# Fitting a helical minibinder to a HicB family antitoxin

The binder covers a mixed surface of strand, loop and helix on a bacterial antitoxin of the HicB family. A tryptophan and several aliphatic side chains give this site a hydrophobic patch, accompanied by serines and many acidic residues.

Target sequence: MNLADKYTYQTAWSEEDGEFVATVLEFPSLSWLDTTAATAEAELRSVVEETLEDMQRNNERIPEPFGQRSFSGKFNLRIPQSLHRDLTIEAEREGVSLNTLIVQKLASA

Starting binder, 77 residues: SEFLREAVRLLAAMGGLGDEQGARFREMMQEIAQSTDRSELLRMYRELNELHAEAEDPLERKIIRLMMRVVRAALKQ

Folding the sequences together gives this model.
Amino acid sequence: MNLADKYTYQTAWSEEDGEFVATVLEFPSLSWLDTTAATAEAELRSVVEETLEDMQRNNERIPEPFGQRSFSGKFNLRIPQSLHRDLTIEAEREGVSLNTLIVQKLASA
Amino acid sequence: SEFLREAVRLLAAMGGLGDEQGARFREMMQEIAQSTDRSELLRMYRELNELHAEAEDPLERKIIRLMMRVVRAALKQ
Repeated sequence: MNLADKYTYQTAWSEEDGEFVATVLEFPSLSWLDTTAATAEAELRSVVEETLEDMQRNNERIPEPFGQRSFSGKFNLRIPQSLHRDLTIEAEREGVSLNTLIVQKLASA
Repeated sequence: SEFLREAVRLLAAMGGLGDEQGARFREMMQEIAQSTDRSELLRMYRELNELHAEAEDPLERKIIRLMMRVVRAALKQ
């Protein structure tokens, strides 16, 4: 199994184009259009392989496959001051931390 | 051939463009036609994808997709 096989592929019908469009999460600028979904994905996989070889020859950093990434669950969020105030007030009224309130709202979205 | 067929469709569609926009796409078409390097053709394909994602005009979007099909055909030769 080569590195190109570890990336996240998606293929969908495009009504606008009248063909299937294969995409890959880790390379947002890459796509391939073809008449069947299987062909679109296979050709895109080949394009990814060649792109990786070219990037390696040019000493470019290649994207880490999504499936190999770890997620701590911590990140920085910037929000408007008015929203921060409103969420803080609501959290106090409900007797939960601001973090807990935000997590509850994201989980129900 | 698929290349010739797609190139003819592209040229026909480009007839609907204004002078400046048409000149831009004709220059890109010349670059595609002159390329003998698969790596260069793949670079052009990626660039066209980015242009398509940014384009809002329906005619422009159609022309970009036709150019992508011409590049695809060139890659298969």

The binder makes its contacts through helices 3 and 4. At the start, helix 3 meets the target from Ser29 to Trp32 and along the helical face bearing Val47, Glu50 and Asp54. Helix 4 lies against the target's Trp32 and Leu33 and offers arginines to its Glu16, Asp17 and Glu19.

Nothing here has been assayed, and all structures and effects on binding are model predictions. Each variant is built on the best design so far, called the reference, and compared with it.

## His52Ser and Arg72Asn

The predicted verdict on His52Ser with Arg72Asn is a large loss. In the reference, binder His52 only grazes target Glu16, whereas binder Arg72 pairs with the target's Glu19, lies against Trp32 and hydrogen-bonds to the Leu33 backbone. The variant cannot be placed reliably on the target. Losing the arginine's reach and charge seems the likelier cause, but the two changes are not separated.

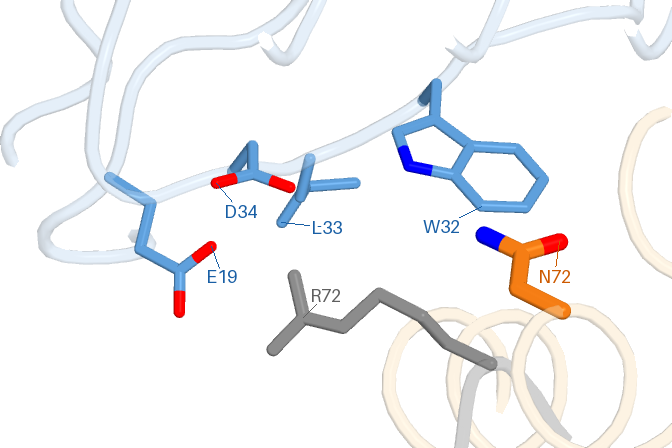
Arg72Asn is shown with the old side chain in gray, the new one in orange, and target Glu19, Trp32, Leu33 and Asp34 in blue. Each close-up shows one of several predicted models, with close polar atoms joined by dashes; the discussion ignores those that don't recur across predictions.

## Met29Phe

Met29Phe is modelled as a probably neutral change. This position is on binder helix 2, and neither methionine nor the bulkier ring makes a lasting contact with the target. The starting design remains the reference.

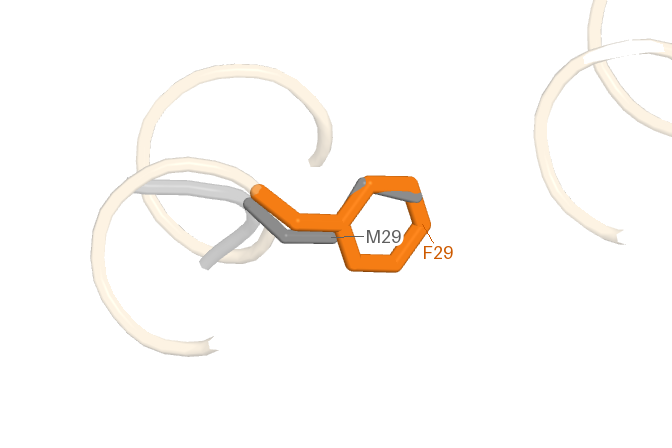
Met29Phe is shown, with no target residue close enough to draw.

## Glu50Ile

Against the reference, the computed binding outcome for Glu50Ile is a wash. The binder's glutamate on helix 3 rests against target Ser29, and isoleucine does the same. That loop contact apparently has no need of a negative charge.

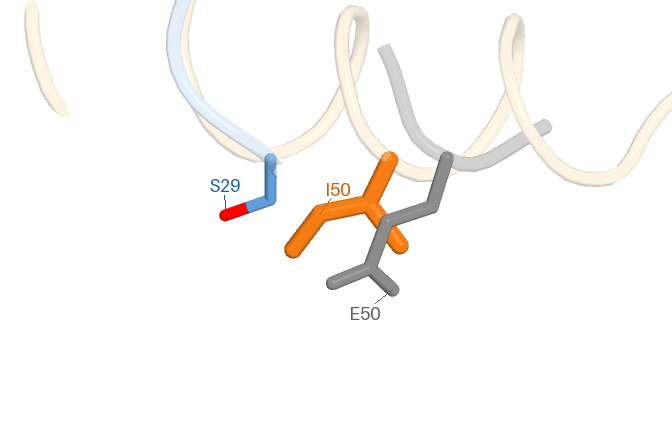
Glu50Ile on the binder is shown beside target Ser29.

## Arg61Lys

For Arg61Lys, the predicted verdict is neutral. The arginine on binder helix 4 forms a salt bridge with target Glu16, while lysine keeps the charge but finds no consistent partner. This bridge seems to contribute little in the starting pose.

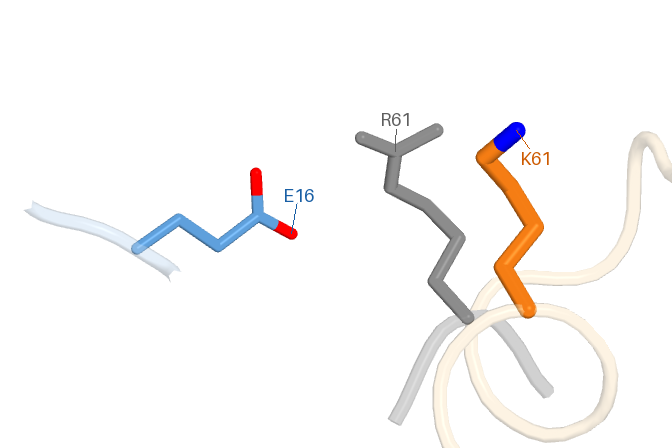
Arg61Lys is shown with target Glu16.

## Leu42Ile

Leu42Ile is expected to bind about as well as the reference. From binder helix 3, both isomers lie against the target's Val47 and Glu50. Moving the branch point appears tolerable here when size and hydrophobicity are preserved, but it brings no advantage, and leucine stays.

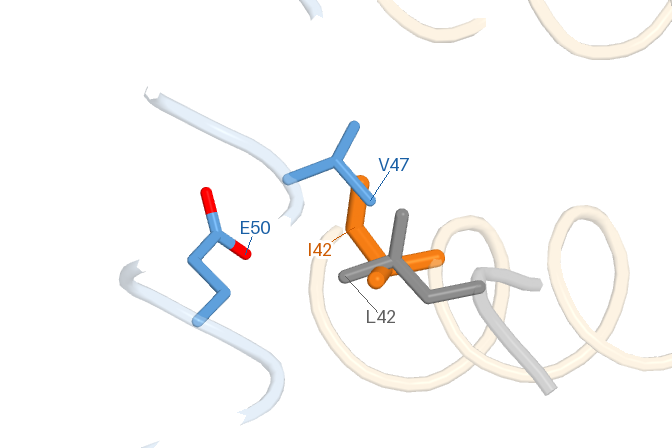
Leu42Ile is shown with target Val47 and Glu50.

## Glu50Phe

Compared with the reference, Glu50Phe comes out even in predicted binding. Where the binder's glutamate leans on target Ser29, phenylalanine only brushes it. Together with the isoleucine result, this suggests that extra hydrophobic surface has little to gain beside this small polar residue.

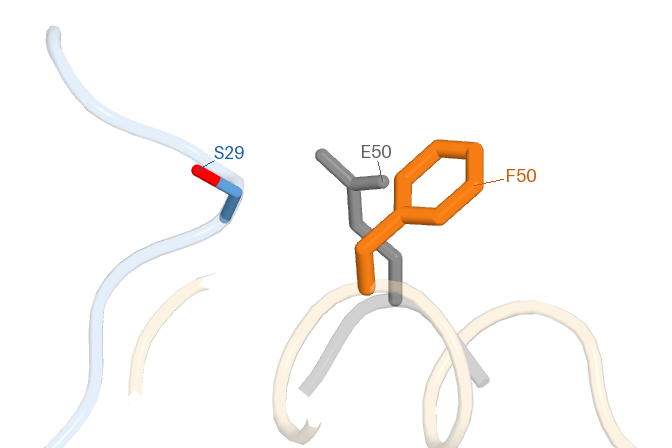
Glu50Phe on the binder is shown beside target Ser29.

## Val70Ala

The computed verdict on Val70Ala is a gain. Neither valine nor alanine at this position on binder helix 4 holds a contact with the target, so the contacts do not explain the result. A smaller side chain that favors helices might help the binder settle, though that is conjecture. Ala70 is carried forward in the new reference.

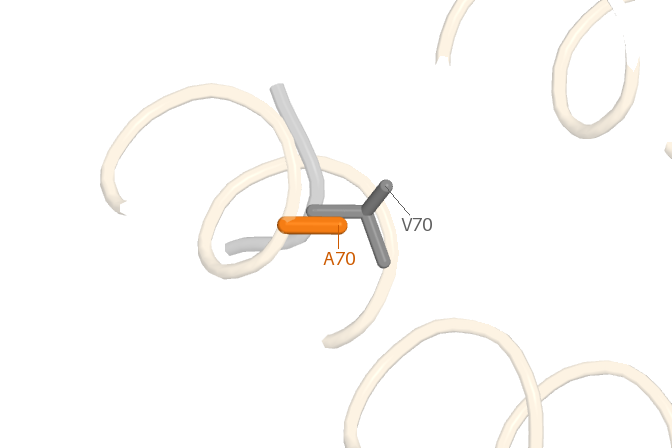
Val70Ala is shown, with no target residue near enough to appear.

## Ala13Glu and Asn49Thr

Ala13Glu with Asn49Thr is predicted to make a better binder. Position 13, on binder helix 1, has no persistent target contact before or after. On helix 3, Asn49 touches target Ser29 and hydrogen-bonds to its backbone and to target Ser31. Threonine, with its methyl group, instead fits against the target's Ser29, Leu30 and Ser31.

The pose also shifts. Binder Ser39 recovers a hydrogen bond to target Asp54 seen in the starting design, binder Leu42 reaches that same aspartate, and binder Tyr45 meets target Leu30. In exchange, binder Arg38 stops leaning on target Glu50, and binder Tyr45 and Arg69 lose hydrogen bonds to the target backbone at Leu33 and Asp17, respectively. The gain may reflect this reseating, but cannot be assigned to either change alone. Both enter the reference.

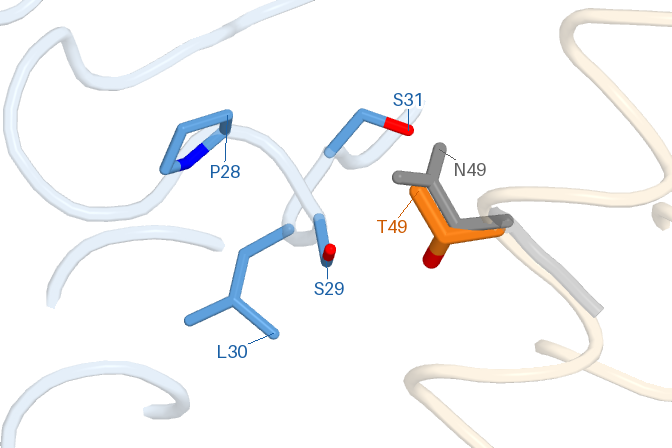
Asn49Thr is shown with target Pro28, Ser29, Leu30 and Ser31.

## Gln30Gly

Set against the updated reference, Gln30Gly leaves modelled binding about the same. Neither residue engages the target from binder helix 2. Glycine usually costs some helix stability, but no penalty is evident in this comparison. Glutamine stays.

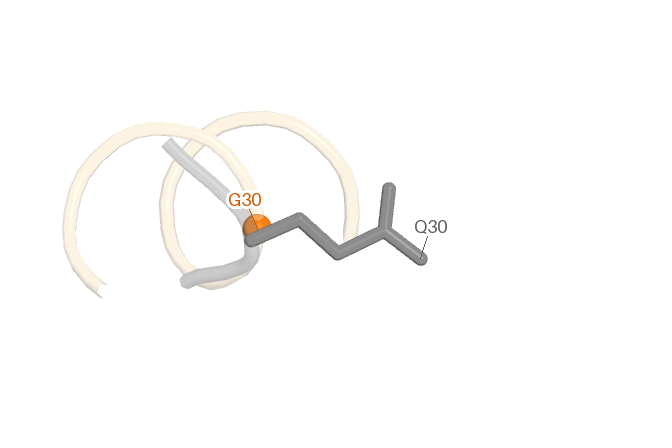
Gln30Gly is shown, with no target residue within drawing distance.

## Met44Leu

For Met44Leu, the computed verdict is neutral. Although the position belongs to binder helix 3, neither side chain keeps in touch with the target. Exchanging hydrophobic residues of similar size plausibly leaves the binding face undisturbed.

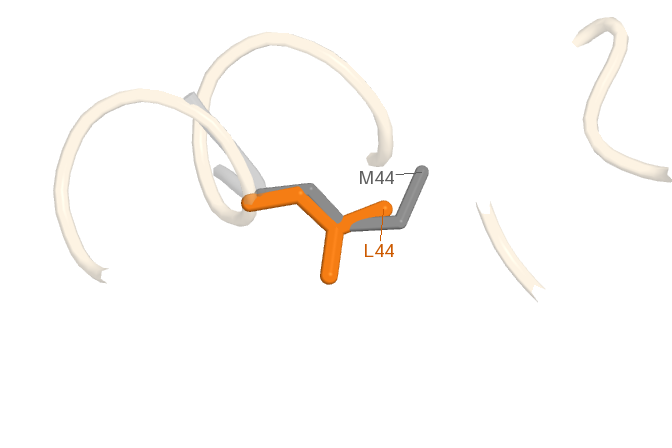
Met44Leu is shown, with no target residue close enough to include.

## Tyr45Phe

Tyr45Phe is expected to give a better binder. The tyrosine on binder helix 3 sits against the target's Leu30, Trp32 and Val47 and hydrogen-bonds to its Ser31 backbone. Phenylalanine keeps the hydrophobic contacts and gives up the bond. Elsewhere, binder Met68 loses contact with target Trp32, and binder Arg69 loses its bridge to target Glu19.

One reading is that burying a hydroxyl in this greasy patch costs more than its hydrogen bond repays. Phe45 joins the reference.

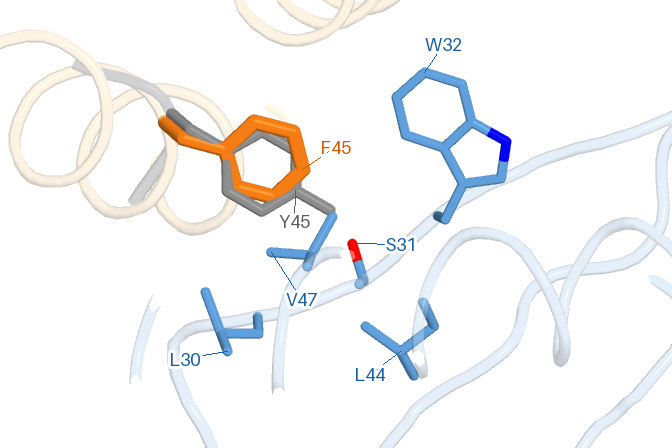
Tyr45Phe is shown among target Leu30, Ser31, Trp32, Leu44 and Val47.

## Arg38Asn and Leu42Val

Relative to the reference, the predicted outcome for Arg38Asn with Leu42Val is a large loss. On binder helix 3, Arg38 forms a salt bridge with target Glu50, which the short, neutral asparagine scarcely reaches. Valine keeps leucine's contacts with target Glu50 and Asp54 and adds Thr51.

Farther along, binder Arg46 comes away from target Ser29 and Leu30, and binder Glu50 loses its hydrogen bond to that serine. The missing charge pair and the shorter hydrophobic side chain could both unsettle the helix, and their shares are unknown.

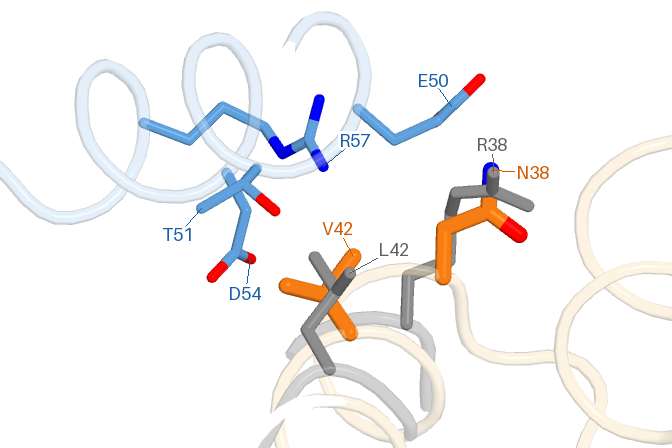
Arg38Asn and Leu42Val are shown with target Glu50, Thr51, Asp54 and Arg57.

## Leu42Tyr

The modelled verdict on Leu42Tyr is a large loss. Tyrosine still lies against target Glu50 and Asp54, but binder Arg38 loses its bridge to target Glu50, and binder Arg46 leaves target Ser29. Since isoleucine is tolerated in the earlier pose, the likely trouble is a large ring crowding a space suited to a medium aliphatic side chain.

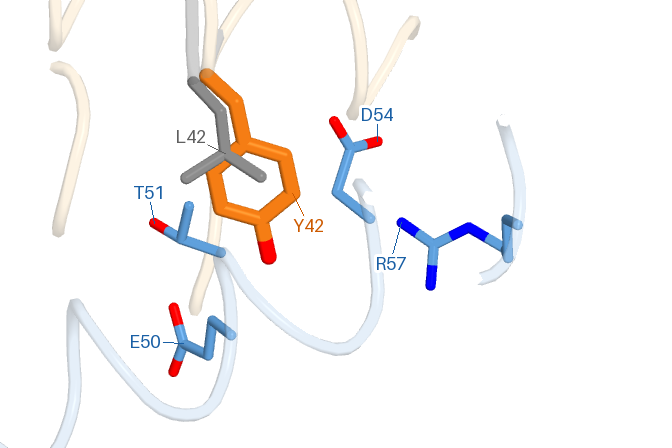
Leu42Tyr is shown with target Glu50, Thr51, Asp54 and Arg57.

## Leu42Val and Arg72Met

Leu42Val with Arg72Met is predicted to make a worse binder. Valine retains the contacts with target Glu50 and Asp54. In the current reference, binder Arg72 lies along the target's Trp32 and Val47, pairs with Glu43 and hydrogen-bonds to Ser46. Methionine touches the target's Trp32, Ser46 and Val47 but makes neither polar interaction.

Binder Leu75 gains a contact with target Glu50, while binder Arg46 loses its hold on target Ser29 and Leu30, and binder Glu50 its hydrogen bond to that serine. Those same losses occur in the other Val42 variant, hinting that valine disturbs helix 3, although it is never tested alone.

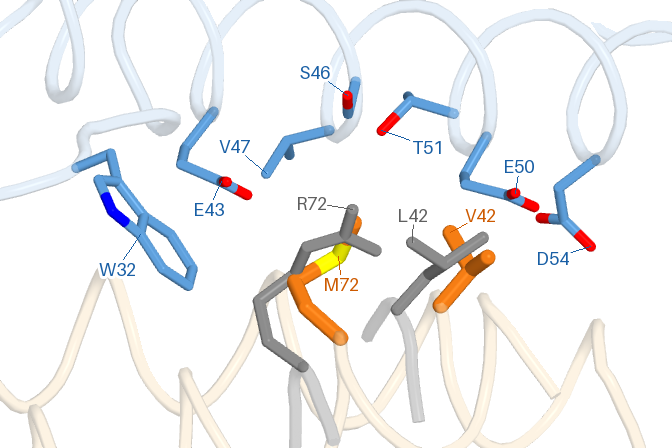
Leu42Val and Arg72Met are shown with target Trp32, Glu43, Ser46, Val47, Glu50, Thr51 and Asp54.

## His52Arg

Against the reference, the computed binding outcome for His52Arg is a loss. The histidine on binder helix 3 now hydrogen-bonds to target Asp17 and rests on target Leu33. Arginine keeps the leucine contact and makes a salt bridge with the aspartate, so the contacts alone do not explain the decline. Perhaps another long, positive side chain is unwelcome where binder Arg61 and Arg65 already serve the acidic loop.

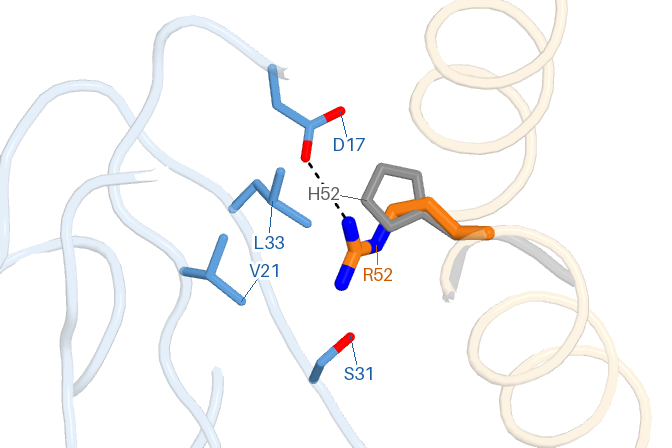
His52Arg is shown with target Asp17, Val21, Ser31 and Leu33.

## Arg38Lys

For Arg38Lys, the predicted verdict is neutral. Lysine preserves the salt bridge to target Glu50 and avoids arginine's close approach to the like-charged target Arg57. That relief brings no clear benefit, suggesting that either positive residue can do the job. The reference keeps arginine.

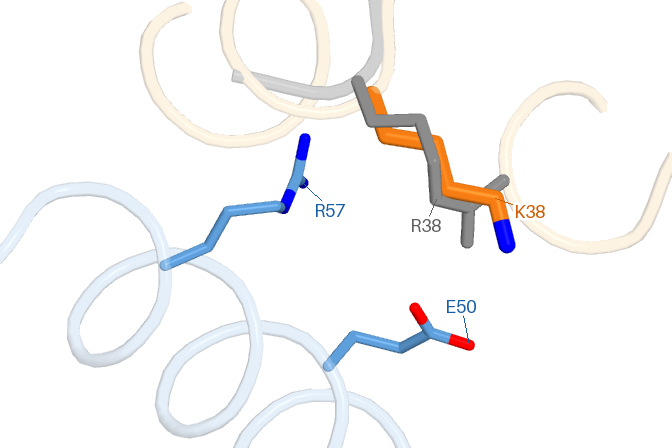
Arg38Lys is shown with target Glu50 and Arg57.

## Ala53Gln

Ala53Gln probably makes no difference to modelled binding. Alanine on binder helix 3 has no regular partner on the target, whereas glutamine reaches the backbone of target Pro28 with a hydrogen bond. The bond may only just repay the cost of ordering and desolvating a flexible side chain.

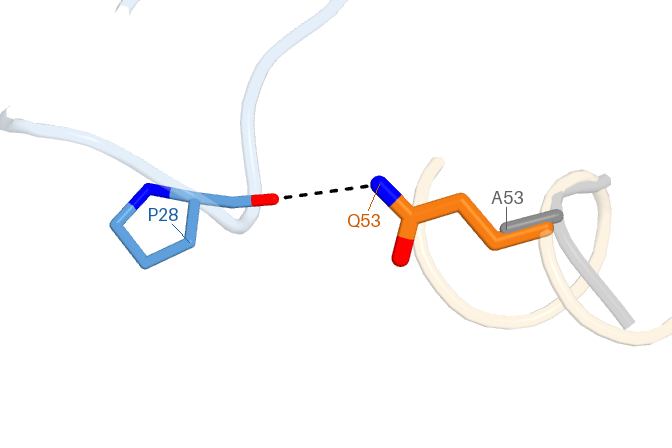
Ala53Gln is shown with target Pro28.

## Gln21Leu

Compared with the reference, the predicted outcome for Gln21Leu is a wash. As at the other positions tried on binder helix 2, neither the old nor the new side chain maintains contact with the target, and the change is not kept.

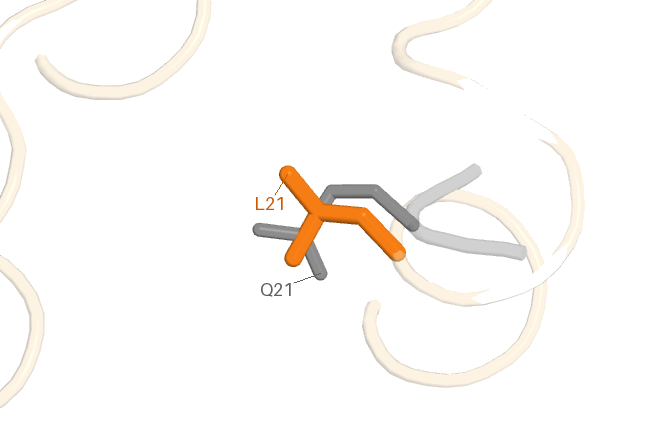
Gln21Leu is shown, with no target residue near enough to draw.

## What this surface asks of a binder

The best design overall is the Tyr45Phe variant, which also carries Val70Ala, Ala13Glu and Asn49Thr. It is predicted to bind far better than the starting design, and its interface is modelled with confidence.

Final binder sequence: SEFLREAVRLLAEMGGLGDEQGARFREMMQEIAQSTDRSELLRMFRELTELHAEAEDPLERKIIRLMMRAVRAALKQ

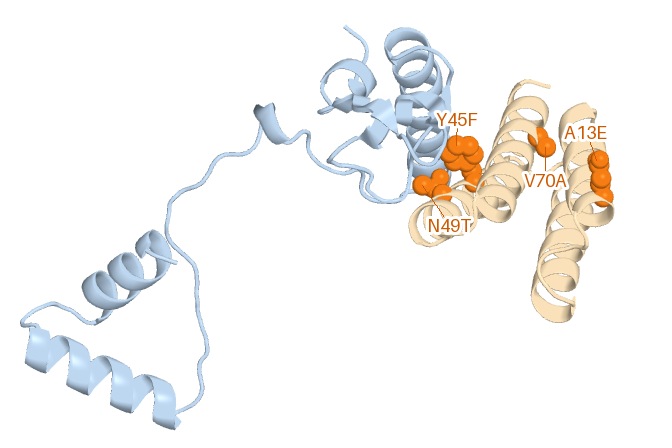
The final complex is shown with the target in pale blue, the binder in pale orange, and the side chains changed by Ala13Glu, Tyr45Phe, Asn49Thr and Val70Ala as orange spheres.

The predictions favor a hydrophobic center on binder helix 3, with phenylalanine in preference to tyrosine at position 45, against the target's Leu30, Trp32 and Val47. Binder position 42 suits a leucine-sized aliphatic residue, and position 38 accepts arginine or lysine opposite target Glu50. Binder Thr49 fits along target Ser29 to Ser31, though its benefit is only seen together with Glu13. Binder His52 is preferred to arginine beside target Asp17.

On helix 4, the favored design answers the target's acids with long, positive side chains. Binder Arg61 pairs with target Glu16 and Asp17, Arg65 with target Asp17 and Glu19, Arg69 with target Asp34, and Arg72 and Lys76 with target Glu43. Binder Arg69 and Arg72 also cover target Trp32. Alanine is favored over valine at binder position 70 without any sustained contact.

The predictions argue against tyrosine at binder position 42 and arginine at 52. They also suggest caution about valine at 42 or removing the charge at 38 or 72, although that evidence comes only from paired changes. They offer no reward for the helix 2 changes or for hydrophobic residues at binder position 50, and an added hydrogen bond or salt bridge is not enough by itself to improve predicted binding.